Biochemist: A phenylalanine on a helix marks the binding site on this target, a GIY-YIG nuclease family protein.

The target sequence is MTIDKERKKEIINEYKQRKTTGGVYKITNTVNGKYILKAEVDLQSFQNRFNFSMRMNSCLHPKMQKDFNEFGAEAFVLEFLEEVEKKENESMMGFRDRLKKLEEAWMEKYDREKAY

The starting minibinder is SDADLDRAIRVTRRQVERYRRAIAEGKPPPRSAAGKELFRALVRLLRRLYLLEERRRRRARRQ

Modelled complex:
């Protein structure tokens, strides 16, 4: 049975209509201090994916894969550095642009040599 | 409490230092089952320490 594309699109649209908190997250390898720092349009969705990744012992980011294999999932912690809501009159493109600028600003605060 | 958080950090740091020393001395041997369990315990302690210190940093920013 093929999944109904119209139903899937409808569910996605309903999801997009709810209030969404985006922001900047950081995943830190607590053994060596290396990190990934990125903006995300939906932090709750990302938290769920991170939690699932940890339960399944499955790495979210290819750049972390070697250390994930060596130190295990429990070495890694997720932290939300800043949370922002999309404005009512803001386009999704405008929101993503704002998030990208926040990501760059936060990246300035951390050692680039520790970045994955 | 605040005092409990500070104490937990101090205790966890001491545990981390003990485990790091044991690993550096090769006791138990790193390839043994006991050595592997010691390494995993160290990883859990480092995670715990990170989370405790993060709670302390958040508390300081609010005050």
């Amino acid at each position: 049975m093929t999944i109904d594309k119209e139903r899937k699109k409808e569910i996605i649209n309903e999801y997009k209509q709810r209030k969404t908190t985006g922001g900047v997250y950081k995943i830190t390898n607590t053994v060596n201090g290396k990190y990934i720092l990125k903006a995300e349009v939906d932090l709750q969705s990302f938290q769920n994916r991170f939690n699932f990744s940890m339960r399944m012992n499955s790495c979210l980011h290819p750049k972390m894969q070697k250390d994930f294999n060596e130190f295990g999932a429990e070495a890694f912690v997720l932290e939300f550095l800043e949370e922002v809501e999309k404005k009512e009159n803001e386009s999704m493109m405008g929101f993503r642009d704002r998030l990208k600028k926040l990501e760059e600003a936060w990246m300035e605060k951390y050692d680039r040599e520790k970045a994955y | 409490s605040d005092a409990d958080l500070d104490r937990a950090i101090r205790v966890t740091r001491r545990q981390v230092e003990r485990y790091r020393r044991a690993i550096a001395e090769g006791k138990p041997p790193p390839r043994s089952a006991a050595g592997k369990e010691l390494f995993r315990a160290l990883v859990r302690l480092l995670r715990r320490l990170y989370l405790l210190e993060e709670r302390r940093r958040r508390r300081a920013r609010r005050q």

Structural biologist: Every structure and outcome here is a computed prediction, untested by experiment.

Biochemist: The binder's Arg44 packs against the target's Glu74 and forms a salt bridge with it. With Arg44Tyr, would the binder hold on more firmly?

Structural biologist: No, less firmly, by prediction. The variant has no reliable pose, perhaps because tyrosine cannot pair charges with the glutamate.

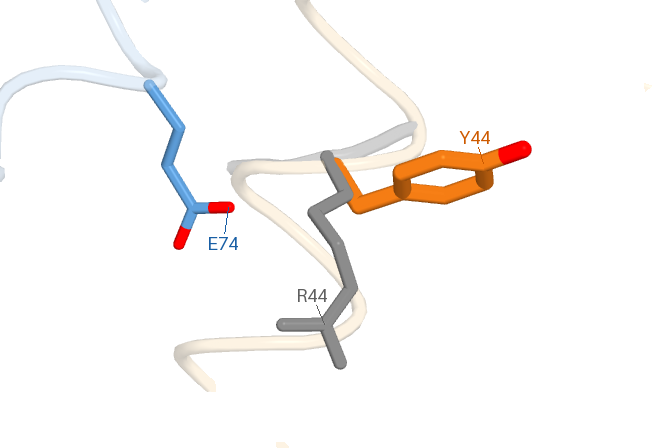
Arg44Tyr overlaid on the parent pose beside Glu74, with the old side chain gray, the new orange and target residues blue. Dashes in these pictures mark polar contacts in a single prediction; the description keeps to bonds found in a majority of the models.

Biochemist: Leu46 rests against the target's Val31. Does Leu46Ala make a better binder?

Structural biologist: Yes, it is predicted to, and this becomes the parent sequence. Alanine touches target Thr30 and Val31, and binder Arg20 gains a hydrogen bond to Val31's backbone. A smaller side chain may let that target loop settle closer.

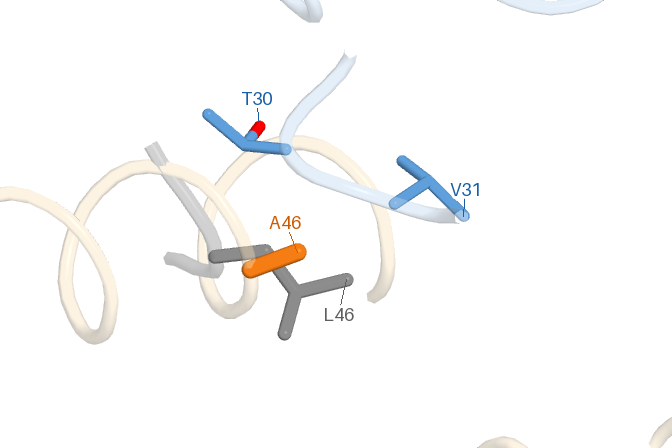
Leu46Ala beside target Thr30 and Val31.

Biochemist: Arg20 now has that bond, while Ala22 and Leu52 lack steady target contacts. Do Arg20Lys, Ala22Met and Leu52Met leave affinity intact?

Structural biologist: No, predicted affinity drops sharply, and no dependable pose emerges. Losing the backbone bond could explain it, but the three edits are confounded.

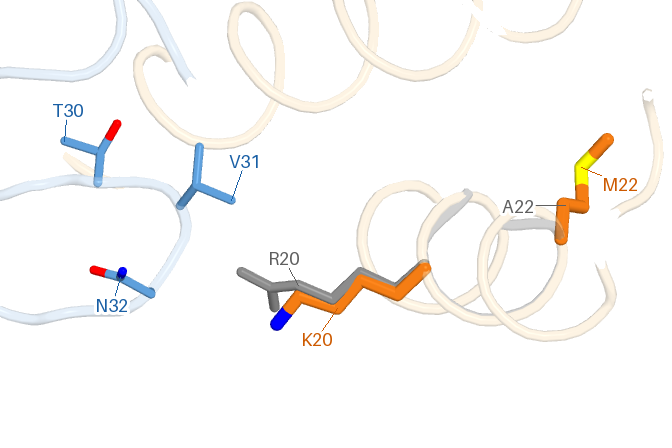
Arg20Lys and Ala22Met overlaid on the parent pose near target Thr30, Val31 and Asn32.

Biochemist: Is Arg20Lys alone, changing only the residue bonded to Val31, a weaker or stronger partner?

Structural biologist: Far weaker, the prediction suggests, again without a settled pose. Positive charge seems insufficient; arginine's reach and branched hydrogen-bonding group probably matter.

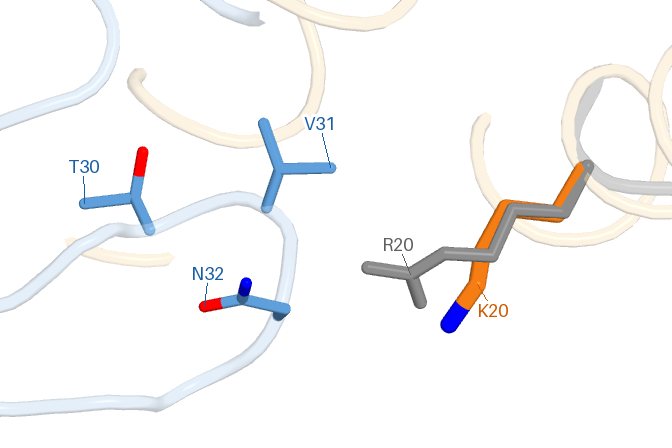
Arg20Lys overlaid on the parent pose near target Thr30, Val31 and Asn32.

Biochemist: Binder Glu54 sits near the target's like-charged Glu79, while Glu17 and Leu45 make no steady contact. Are Glu17Ala, Leu45Ala and Glu54Leu worth making?

Structural biologist: Probably not; binding is predicted to fall steeply, and the pose is uncertain. The contacts don't explain this, though the alanines might weaken the binder's own fold.

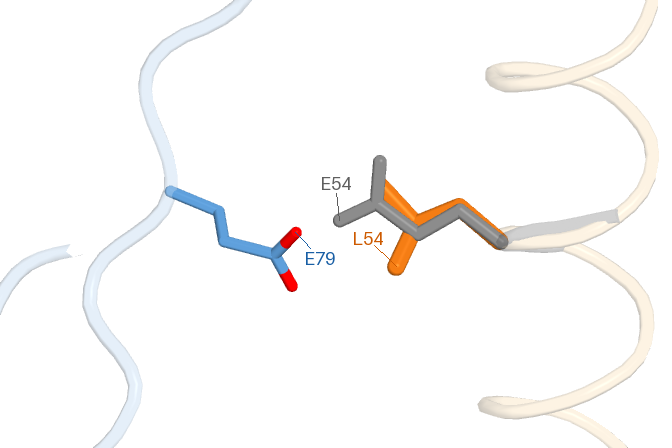
Glu54Leu overlaid on the parent pose beside target Glu79.

Biochemist: Tyr50 lies against target Thr28, Thr30 and Val77 and hydrogen-bonds to Glu79. Arg44 touches Glu74, and Leu51 touches Val77. What do Arg44Lys, Tyr50His and Leu51Ile do to the interaction?

Structural biologist: They loosen it greatly in the model, leaving no trustworthy pose. A smaller ring and a differently branched neighbor may cover the target's strands poorly.

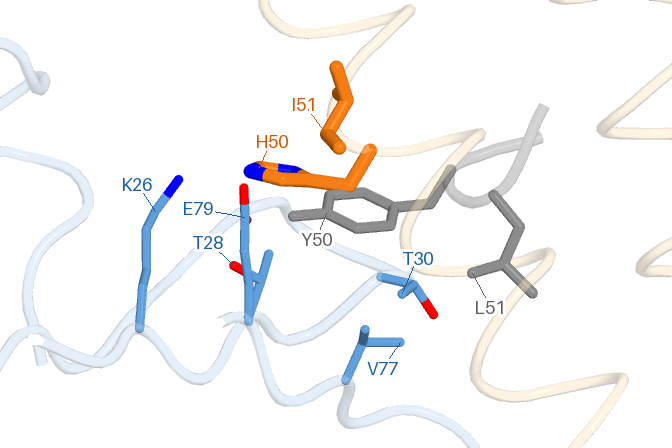
Tyr50His and Leu51Ile near target Thr28, Thr30, Val77 and Glu79.

Biochemist: Arg31, in the binder's loop, has no steady target contact. Would Arg31Lys give a firmer hold?

Structural biologist: No, a weaker hold is predicted. Lysine makes no steady contact either, so the interface offers no explanation.

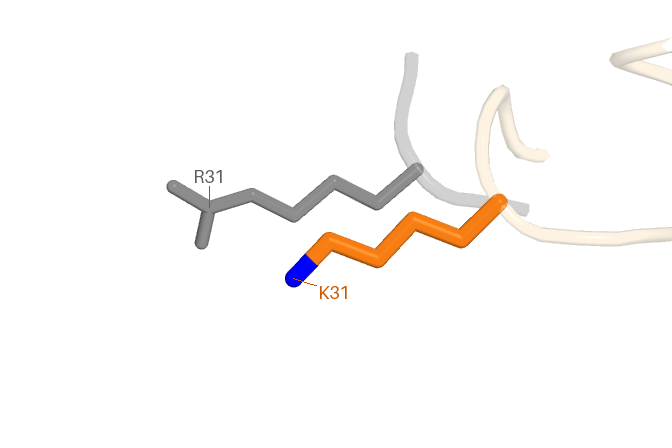
Arg31Lys, with no target residue close enough to draw.

Biochemist: Glu54 still faces target Glu79, Arg57 only grazes it, and Arg55 has no steady partner. Do Glu54Leu, Arg55Glu and Arg57Glu improve the binder?

Structural biologist: Yes, by a large predicted margin, and all three join Leu46Ala in the parent sequence. Leu54 and Tyr50 now pack against Glu79, while neither new glutamate steadily touches the target. Relieving charge repulsion plausibly helps, but Glu54Leu also appears in a much poorer variant, so the accompanying edits seem to matter.

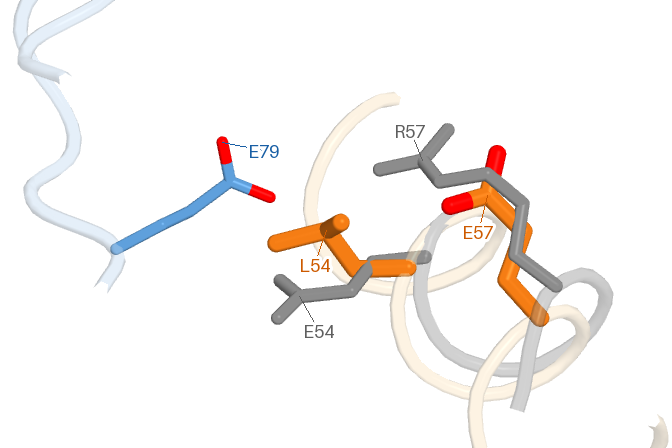
Glu54Leu and Arg57Glu near target Glu79.

Biochemist: Phe39 meets target Phe71, Arg44 meets Glu74, and Tyr50 now hydrogen-bonds to Thr28 and Glu79. Does affinity survive Phe39Met, Arg44Lys and Tyr50Phe?

Structural biologist: Yes, computed affinity is about the same, and the parent sequence stays. Met39 and Lys44 keep those partners, and binder Val43 gains contact with Phe71. Phe50 loses both hydrogen bonds but still covers Thr28, Thr30 and Val77, suggesting the ring matters more than its hydroxyl.

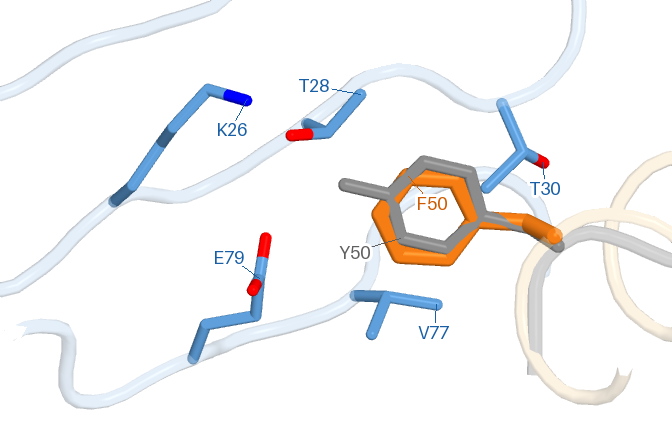
Tyr50Phe near target Thr28, Thr30, Val77 and Glu79.

Biochemist: Arg47 hydrogen-bonds to target Thr30 and the backbones of Glu74 and Phe76. Like Leu51, it touches Val77, while Leu54 touches Glu79. Is the Arg47Phe, Leu51Phe, Leu54Ser variant weaker or stronger?

Structural biologist: Much weaker, it appears from the prediction, with no convincing placement. Phenylalanine cannot replace arginine's side-chain hydrogen bonds, and serine offers less packing surface; either could contribute.

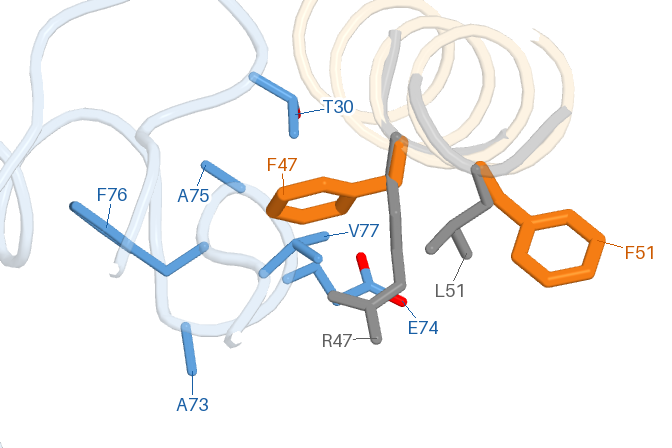
Arg47Phe and Leu51Phe overlaid on the parent pose near target Thr30, Glu74, Phe76 and Val77.

Biochemist: What about Arg47Thr, Tyr50Gln and Leu54Asn, replacing residues that cover target Val77 and Glu79? Worth it?

Structural biologist: Probably not; a large loss of binding is predicted, and the pose is unresolved. Threonine is probably too short for arginine's backbone partners, and the two amides may pack poorly.

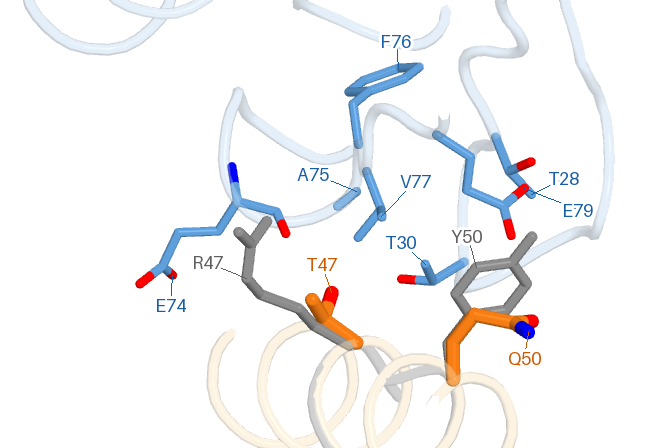
Tyr50Gln and Arg47Thr overlaid on the parent pose near target Thr28, Glu74, Val77 and Glu79.

Biochemist: Phe39 touches target Phe71, Ala46 touches Val31, and Val43 sits among Val31, Glu74 and Ala75. How do Phe39His, Val43Ile and Ala46Phe affect the interaction?

Structural biologist: They are expected to loosen it. His39 merely brushes Glu70, Ile43 trades Val31 for Phe71, and Phe46 touches Thr30 and Val31. Arg20's bond to Val31 and Arg47's to Thr30 disappear, so added bulk may push the target loop away.

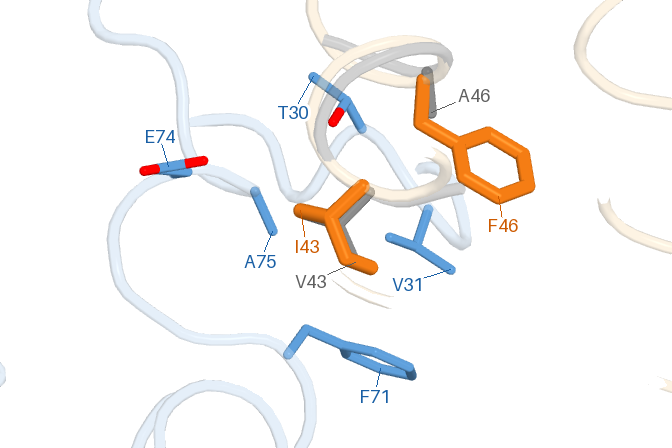
Val43Ile and Ala46Phe near target Thr30, Val31, Phe71, Glu74 and Ala75.

Biochemist: Arg20, Arg44 and Leu51 contact target Val31, Glu74 and Val77, respectively. Would Arg20Met, Arg44Leu and Leu51Lys grip more firmly?

Structural biologist: No, far less firmly in the prediction, with no clear pose. Methionine cannot donate arginine's hydrogen bond, and lysine may suit the hydrophobic valine poorly.

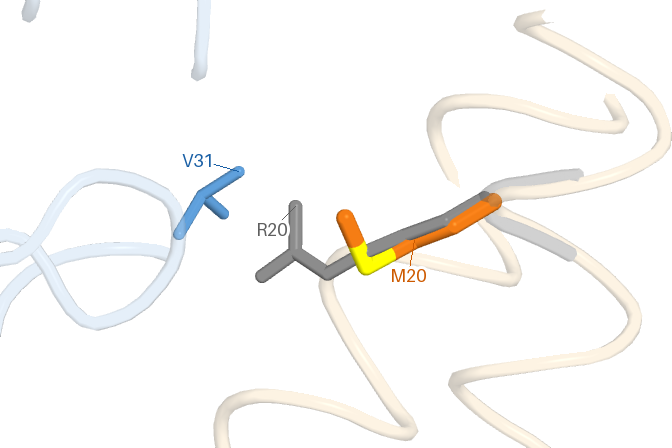
Arg20Met overlaid on the parent pose beside target Val31.

Biochemist: Val43 nestles by target Val31 and Ala75, Arg47 bonds to the target backbone, and Leu54 meets Glu79. Do Val43Asn, Arg47Tyr and Leu54Lys make a better binder?

Structural biologist: No, a far worse one is predicted, without a reliable pose. Lysine could attract Glu79, but lost hydrophobic packing and backbone bonds may outweigh that.

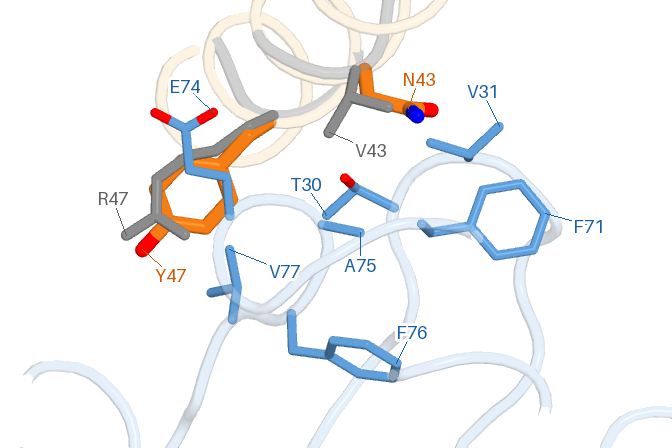
Arg47Tyr and Val43Asn overlaid on the parent pose near target Val31, Glu74, Ala75 and Phe76.

Biochemist: Does Arg20Phe, replacing the hydrogen-bond donor to target Val31, leave affinity intact?

Structural biologist: No, modelled affinity falls sharply, and the placement is uncertain. The ring cannot supply that bond, which again suggests a specific need for arginine.

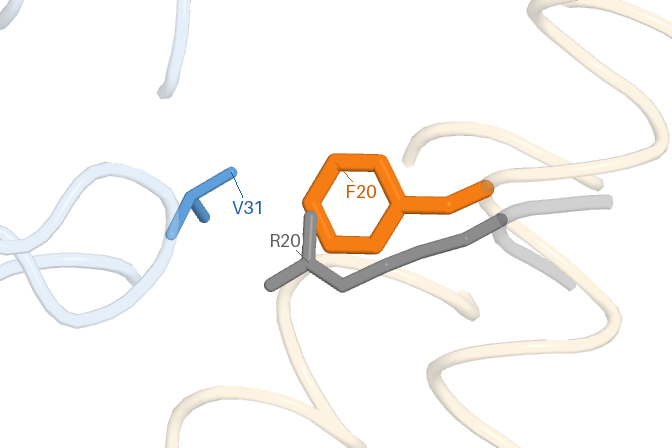
Arg20Phe beside target Val31.

Biochemist: Arg20 and Ala46 both contact target Val31, and Phe39 contacts Phe71. Is the Arg20Glu, Phe39Tyr, Ala46Val variant a weaker or stronger partner?

Structural biologist: Far weaker, as computed, with no dependable pose. Losing Arg20 could suffice, so the other two edits cannot be judged separately.

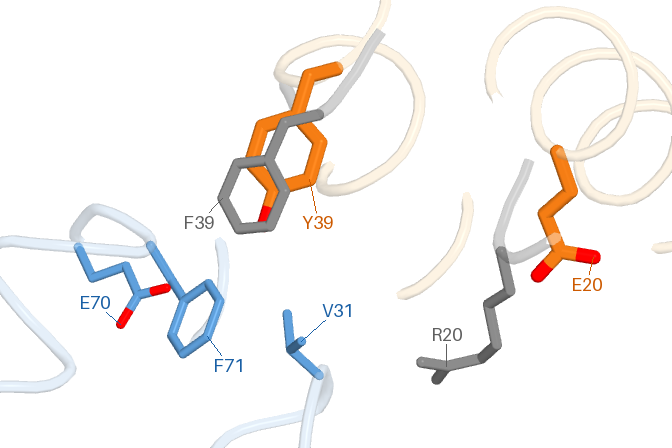
Phe39Tyr and Arg20Glu near target Val31, Glu70 and Phe71.

Biochemist: Which design comes out best overall?

Structural biologist: The one carrying Leu46Ala, Glu54Leu, Arg55Glu and Arg57Glu. It is predicted to be far better than the start, with a confidently modelled interface.

Its sequence is SDADLDRAIRVTRRQVERYRRAIAEGKPPPRSAAGKELFRALVRLARRLYLLELERERRARRQ

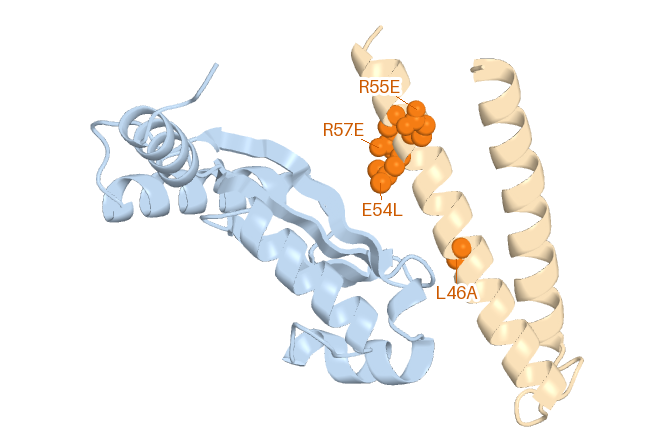
The final complex, with the target pale blue, the binder pale orange and side chains changed from the start as orange spheres.

Biochemist: So what does this target want from a binder?

Structural biologist: The predictions favor arginines at binder positions 20 and 47, hydrogen-bonding to the target backbone, although only Arg20 is tested alone. Near target Val31, they favor compact hydrophobic residues: valine at 43 and alanine at 46. Over the strands, they favor tyrosine or phenylalanine at 50, leucine at 51 against Val77, and leucine at 54 against Glu79, the last in company with glutamates at 55 and 57.

Position 39 appears to accept phenylalanine or methionine against Phe71, and position 44 arginine or lysine against Glu74. The predictions argue against replacing Arg20, even with lysine, and more tentatively against bulk at 46, negative charge at 54, or polar replacements for the hydrophobic contacts.